A glutamate on a loop, with hydrophobic side chains and stretches of accessible backbone nearby, marked the site addressed on the target, imidazole glycerol-phosphate synthase from Gammaproteobacteria. The binder was a 64-residue minibinder. All structures and outcomes described here were predicted, and none was measured.

The target sequence, possibly a single domain of the enzyme, was: MLRTRVIPALLIDGQGLVKTVKFKKPQYIGDASNSCRIYNQMEVDELMLFDIKASSNKKSIQFKMIEKIVSECFMPICYGGGVKSIDDFKTLFRIGVEKVSVSSLMFENKDVIQSAIKIFGSQSIVGVLDVKSSRFLKKKQIYIYNGKKKIQMPIEEAVELIKEIGFGELIVNSIDREGTWTGFDCELVRYFSERLDIPVVALGGAGSKEDIRHAVYEGHASAVALGSMAVFQSKGMGVLIKFPKLNEIKKILE

The starting binder was: SNKERARKYGLKLLNKQREALKNGAVDKEFLKEVFKKRVEQALEEYGVSIDDPEFADIKEVFFD

Computed backbone of the complex, before any changes:
Amino acid sequence: MLRTRVIPALLIDGQGLVKTVKFKKPQYIGDASNSCRIYNQMEVDELMLFDIKASSNKKSIQFKMIEKIVSECFMPICYGGGVKSIDDFKTLFRIGVEKVSVSSLMFENKDVIQSAIKIFGSQSIVGVLDVKSSRFLKKKQIYIYNGKKKIQMPIEEAVELIKEIGFGELIVNSIDREGTWTGFDCELVRYFSERLDIPVVALGGAGSKEDIRHAVYEGHASAVALGSMAVFQSKGMGVLIKFPKLNEIKKILE
Amino acid sequence: SNKERARKYGLKLLNKQREALKNGAVDKEFLKEVFKKRVEQALEEYGVSIDDPEFADIKEVFFD
């Protein structure tokens, strides 16, 4: 059985690391490079970096900052935000990024993603779905640009699009739970993990170590991503760069 | 030692190239370019030469 990955998922805004709630009201956490160096010292297995301004199409990709972070870290780094062209993929991989994640691009230009797979292999190309439930019908709706634009595609059709593109991994993010400490949307994660043959990563809502167990056993997640739990001491408390140790993760999943 | 660390890293990159080719990558030249750069950076940091005989297999794949 493959070991479940537990991954810090960090949001970047300019030179800073921020944390949002439902993609809103960013709170400054610290310098992005310094914070990543702390996770490197903790020997985390993987690190996810999302540039929120690049993801919302407001700023271009910050290649120099990404290169600095990558040069200081020994773990694999997954970068997402603002990737639009094969040249963007090539530059990120040349810098030393191990995986590139895309969200809006899968709906706007899937051919670029398929070209990237032919260059780097599918294991390096990650899809991201940001999902929010409608208020009254509880329908799962896909969003892009950090929750600002609804995609009219039903999630059932998105499963087929993901297979067609050939992603090596899918991150499923619950916008409704992001930053709330209320737990992952395990039903949403399970929907994708049962219909796809690639690893599915649960994102959005982690608030306790027990939530990791729920994502794995109820959601069938291959990995979980931690946002608020990686940068705050606890809900409502101050900033603390922290992460569960390997033995703690093993104990949770027994 | 730094030489042992550099070799371990180079072998890891050989395995990553194999994995990429197994997973649909067809552009061996670009993969070689990327991994060559990463090997060069690691060797520089560790103070080790690619011409050291212990790196002959890594050199053959990424530099030749």

The binder met the target through two helices and their connecting loop. Its Lys16 and Arg38 formed salt bridges with that glutamate, target Glu98, while its loop ran alongside target Lys118 to Phe120. Each candidate was made from, and compared with, the best design so far, termed the template.

The first candidate changed Lys12 to Phe and Lys16 to Met, both in helix 1, and was a predicted winner by a wide margin. Lys12 had made no lasting contact, whereas Phe12 lay against target Pro76 and Glu98. Met16 gave up the salt bridge but touched target Glu98 and Gln123. The binder also shifted, bringing its Tyr9 onto target Phe74. Added nonpolar packing plausibly helped, although this comparison could not divide the credit. Both changes entered the template.

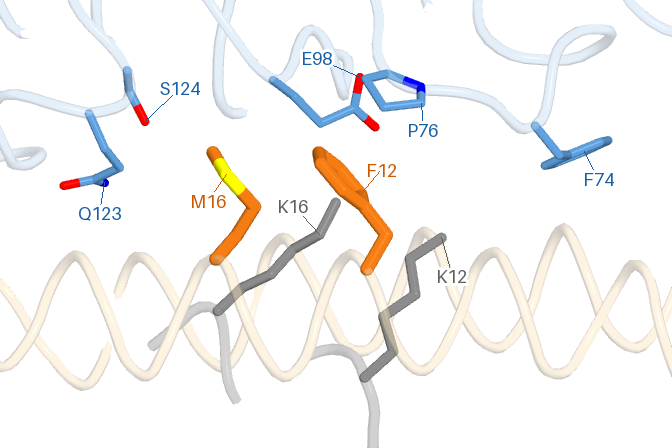
Lys12 to Phe and Lys16 to Met near target Pro76, Glu98 and Gln123, with old side chains in gray, new ones in orange and target residues in blue. Each close-up shows one of several predicted models, with close polar atoms joined by dashes; the discussion ignores those that don't recur across predictions.

Carrying Arg38 to Leu in helix 2, the binder was predicted to attach far less firmly. Besides pairing with target Glu98, the arginine had hydrogen-bonded to the backbone of target Val70, Cys73 and Gly96. Leucine offered neither charge nor side-chain hydrogen bonds, which probably explained why the variant could not be placed reliably. The template kept Arg38.

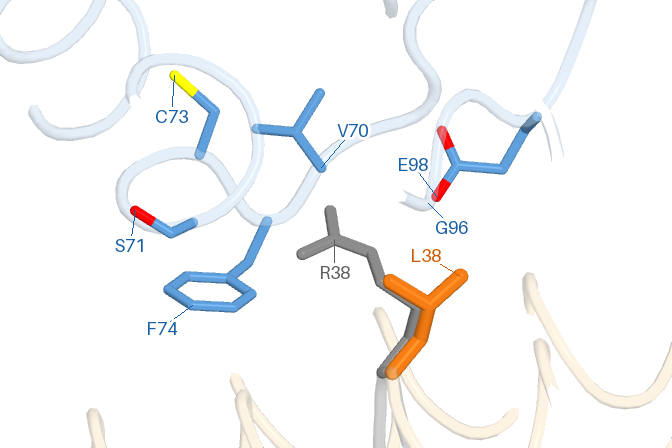
Arg38 to Leu, overlaid on the template's pose, near target Val70, Cys73, Gly96 and Glu98.

When Asn23 was changed to Gln at the end of helix 1, modelled binding was better. Asn23 had hydrogen-bonded to target Ser122 and Gln123; the longer amide reached both the backbone and side chain of Ser122 and rested against Gly121. Binder Tyr9 and Leu13 also gained contact with target Glu98, so the benefit may have reflected a wider adjustment more than a need for glutamine. This candidate became the template.

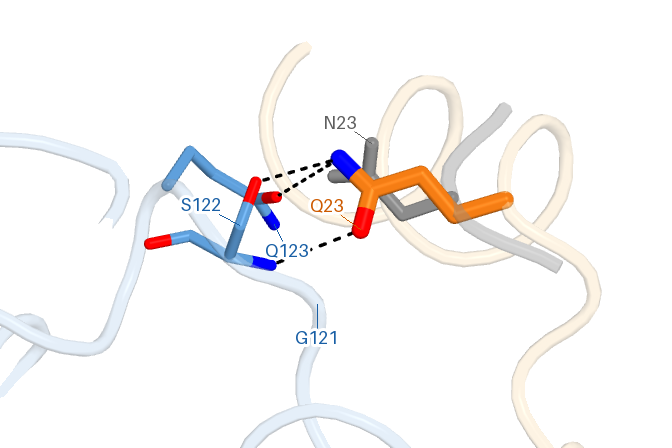
Asn23 to Gln beside target Gly121, Ser122 and Gln123.

With Phe12 to Lys, the binder was expected to bind much less tightly. Lysine still touched target Pro76 but lost the ring's packing against Glu98, and binder Met16 parted from target Gln123 and Ser124. This single reversion isolated the value of Phe12, which was retained, and suggested that the patch suited a broad nonpolar face despite the nearby acid.

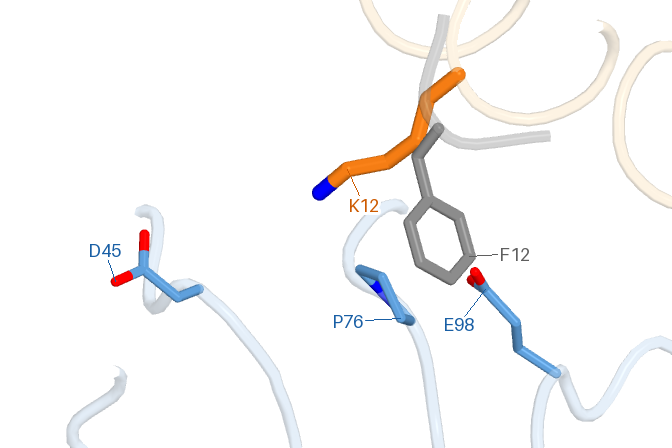
Phe12 to Lys near target Asp45, Pro76 and Glu98.

Adding Arg38 to Phe and Tyr46 to Phe made computed binding far weaker. Tyr46, further along helix 2, had lain against target Phe74, but no dependable pose remained to show the new contacts. A phenyl ring could not supply the arginine's hydrogen bonds, the likelier cause given the leucine result. Neither change was kept.

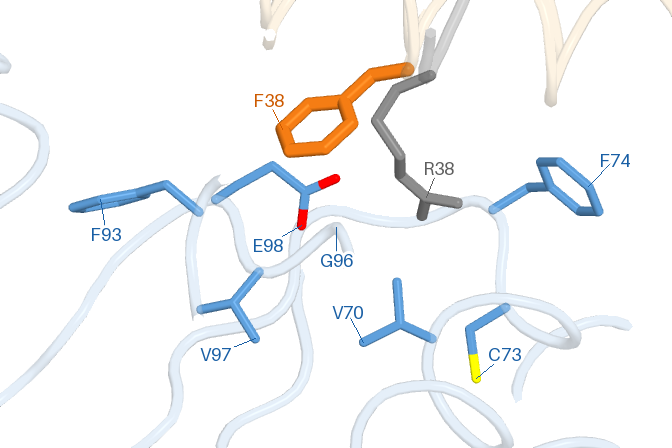
Arg38 to Phe among target Val70, Cys73, Phe74 and Glu98.

The pairing of Arg5 to Trp with Arg38 to Trp was a predicted loser by a large margin. Arg5, early in helix 1, had bonded to the backbone of target Asn40 and formed a salt bridge with Glu43. With bulky indoles replacing both charged groups, the binder's position became uncertain. Losing Arg38 may have sufficed, and the template stood.

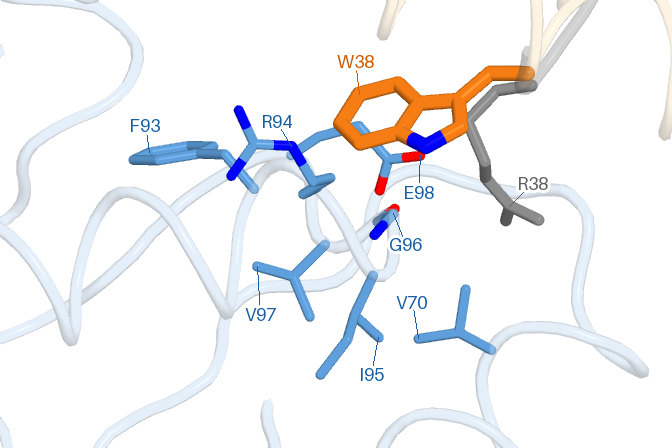
Arg38 to Trp, superimposed on the template's pose, near target Val70, Phe93 and Glu98.

Carrying Gln23 to Lys, the binder was predicted to attach about as firmly. Lysine kept a hydrogen bond to target Ser122 but lost the backbone bond and the contact with Gly121. New contacts from the binder's loop to target Ile119 and Phe120 may have compensated. Gln23 stayed in the template.

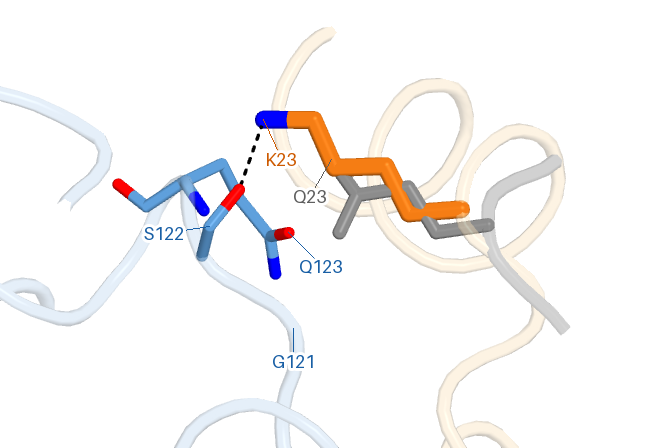
Gln23 to Lys beside target Gly121, Ser122 and Gln123.

When Ala20 to Tyr and Glu33 to Phe were made together, modelled binding was poorer. In helix 1, Ala20 had only grazed target Phe120 and Gly121, whereas Tyr20 packed against Phe120 and bonded to the Ile119 backbone. In helix 2, Phe33 lost the glutamate's marginal contact with target Arg94. Binder Val26 also lost its backbone bond to target Lys118, so the tyrosine may have gained its contacts at the loop's expense. The pair was dropped.

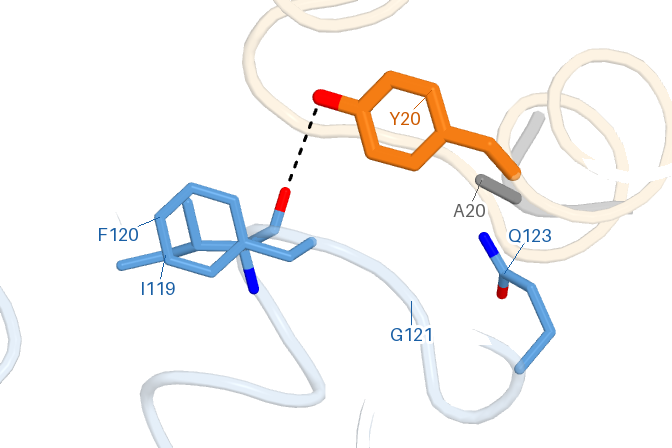
Ala20 to Tyr near target Ile119, Phe120 and Gly121.

With Ala20 to Thr and Arg38 to Trp, the binder was expected to bind far less tightly. No trustworthy arrangement emerged, leaving the effect of threonine near target Phe120 unknown. The result resembled the earlier replacements of Arg38 and again pointed to its lost polar contacts. The template was unchanged.

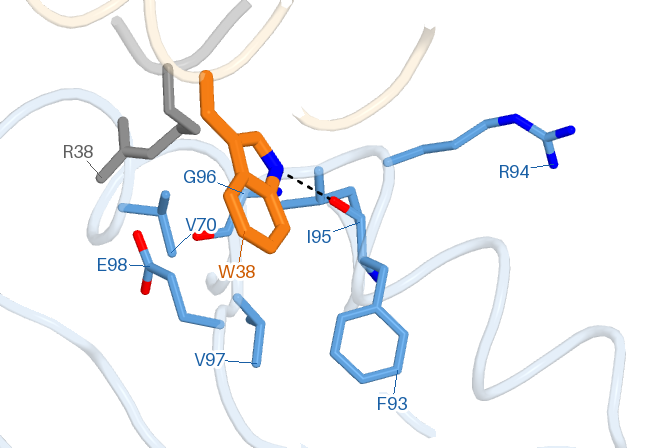
Arg38 to Trp among target Val70, Phe93, Gly96 and Glu98.

Introducing Phe12 to Arg and Met16 to Ile made computed binding much weaker. Arg12 appeared well connected, touching target Met75 and Pro76, bonding to the Phe74 backbone and pairing with Glu98. However, Ile16 touched target Glu98 instead of Gln123 and Ser124, and binder Tyr9 lost its hydrogen bond to that glutamate. Either the cost of burying a charge or isoleucine's shorter, branched shape could have been responsible. Both changes were discarded.

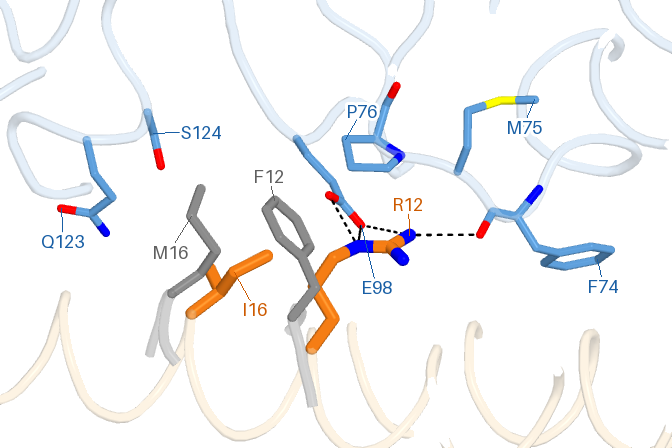
Phe12 to Arg and Met16 to Ile near target Phe74, Pro76, Glu98 and Gln123.

Glu19 to Asn combined with Arg38 to Met lost heavily in the prediction. Glu19, in helix 1, had rested against target Gln123; the variant's contacts could not be assigned with confidence. Methionine was long and flexible but lacked a guanidinium group, suggesting that reach alone did not suffice at position 38. The template was retained.

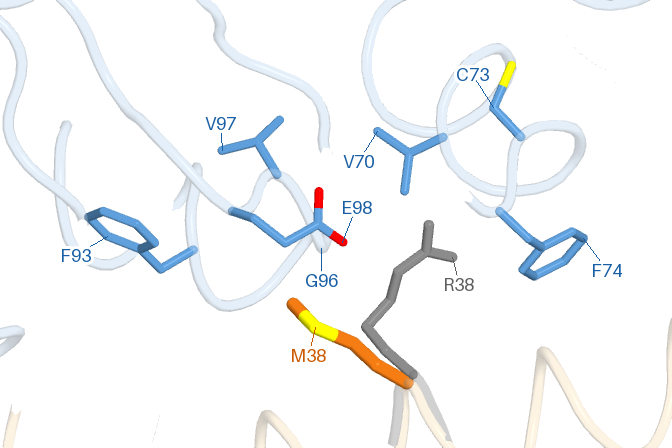
Arg38 to Met, laid over the template's pose, near target Val70, Cys73 and Glu98.

Carrying Leu21 to Glu and Phe35 to Tyr, the binder was predicted to attach far more firmly. Position 21, in helix 1, made no persistent target contact before or after. In helix 2, Tyr35 just brushed target Glu98 and Ser124, where Phe35 had made no stable contact. Elsewhere, binder Lys8 gained a salt bridge with target Asp45, and binder Phe12 reached target Lys99. The changed residues' own contacts did not explain the gain, which may have been indirect. Both changes joined the template.

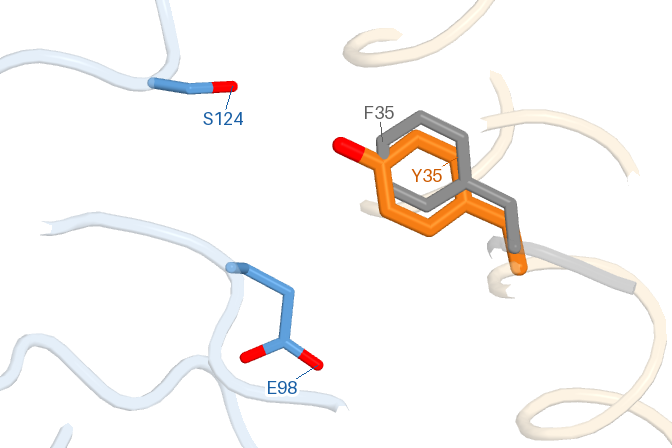
Phe35 to Tyr near target Glu98 and Ser124.

When Glu19 was changed to Asp, modelled binding was comparable. The shorter acid still lay against target Gln123, so the contact apparently tolerated either length. The template kept Glu19.

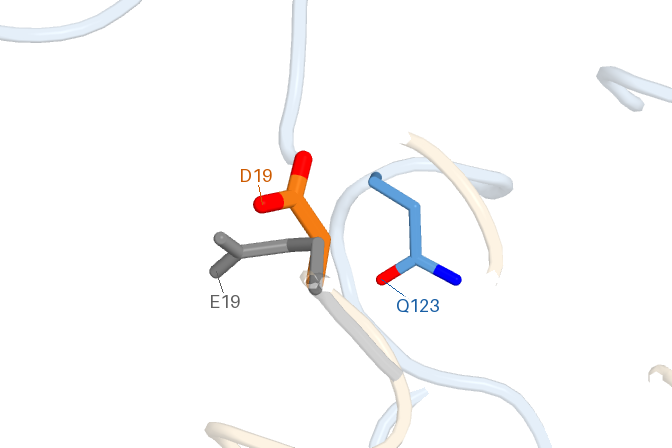
Glu19 to Asp beside target Gln123.

With Gln41 to Tyr in helix 2, the binder was expected to bind about as tightly. The ring packed against target Phe74, which glutamine had only skimmed, but binder Arg38 lost contact with that residue, as did binder Val34 with target Phe93. Gains and losses seemed to cancel, and the change was not adopted.

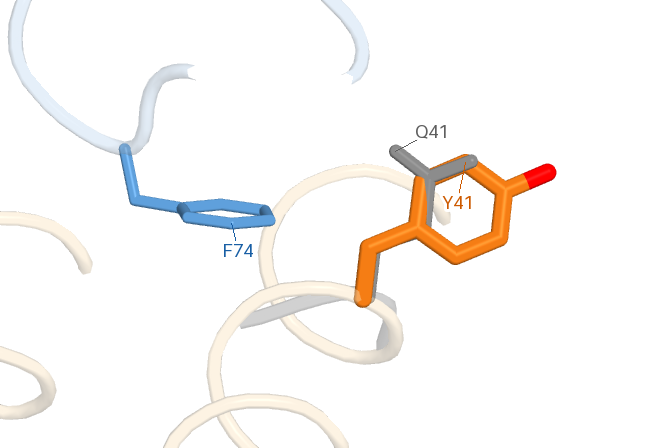
Gln41 to Tyr beside target Phe74.

Adding Arg5 to Lys and Tyr35 to Glu left computed binding much the same. Lys5 gave up the arginine's contacts with target Asn40 and Glu43 and scarcely reached Gln41, while Glu35 lost the tyrosine's faint contacts. Neither Arg5 nor Tyr35 therefore appeared essential, though both remained in the template.

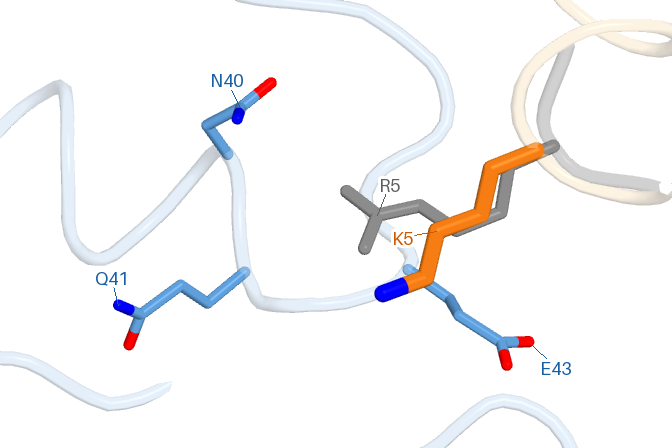
Arg5 to Lys near target Asn40, Gln41 and Glu43.

Gln23 to Asn together with Asp27 to Glu was roughly neutral for predicted binding. Asn23 again bonded to target Ser122 and Gln123. In the binder's loop, Glu27 preserved the aspartate's salt bridge with target Lys90 and its backbone bond with Ile119. Glutamine's earlier advantage was not evident in this setting, for reasons the contacts did not reveal. The template stood.

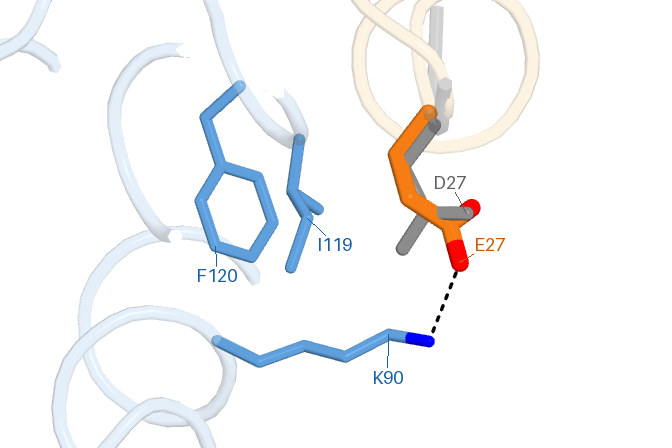
Asp27 to Glu near target Lys90, Ile119 and Phe120.

The best design overall was thus the twelfth candidate, predicted to bind far better than the start. It carried Lys12 to Phe, Lys16 to Met, Leu21 to Glu, Asn23 to Gln and Phe35 to Tyr, and its interface was modelled with confidence.

Its sequence was: SNKERARKYGLFLLNMQREAEKQGAVDKEFLKEVYKKRVEQALEEYGVSIDDPEFADIKEVFFD

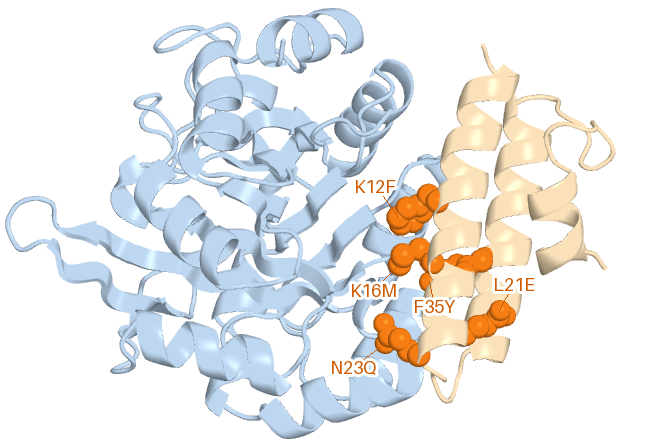
The whole final complex, with the target in pale blue, the binder in pale orange and side chains differing from the start as orange spheres.

Taken together, the predictions most clearly favored two binder residues: arginine at position 38, hydrogen-bonding to the backbone of target Val70 and Cys73, and phenylalanine at position 12, covering target Pro76 and Glu98. Methionine at 16, glutamate at 21 and tyrosine at 35 were favored only as members of pairs. Around these, binder Tyr9 and Tyr46 met target Phe74, binder Phe30 and Leu31 offered nonpolar surface to target Phe93 and Phe120, and the binder's loop paired with the backbone of target Lys118 and Ile119, although none of these was tested alone.

The predictions tolerated either acid at binder positions 19 and 27, and several polar side chains able to bond to target Ser122 at position 23. They disfavored hydrophobic replacements for Arg38, a positive charge in place of Phe12, and the combination of large aromatic rings at positions 20 and 33.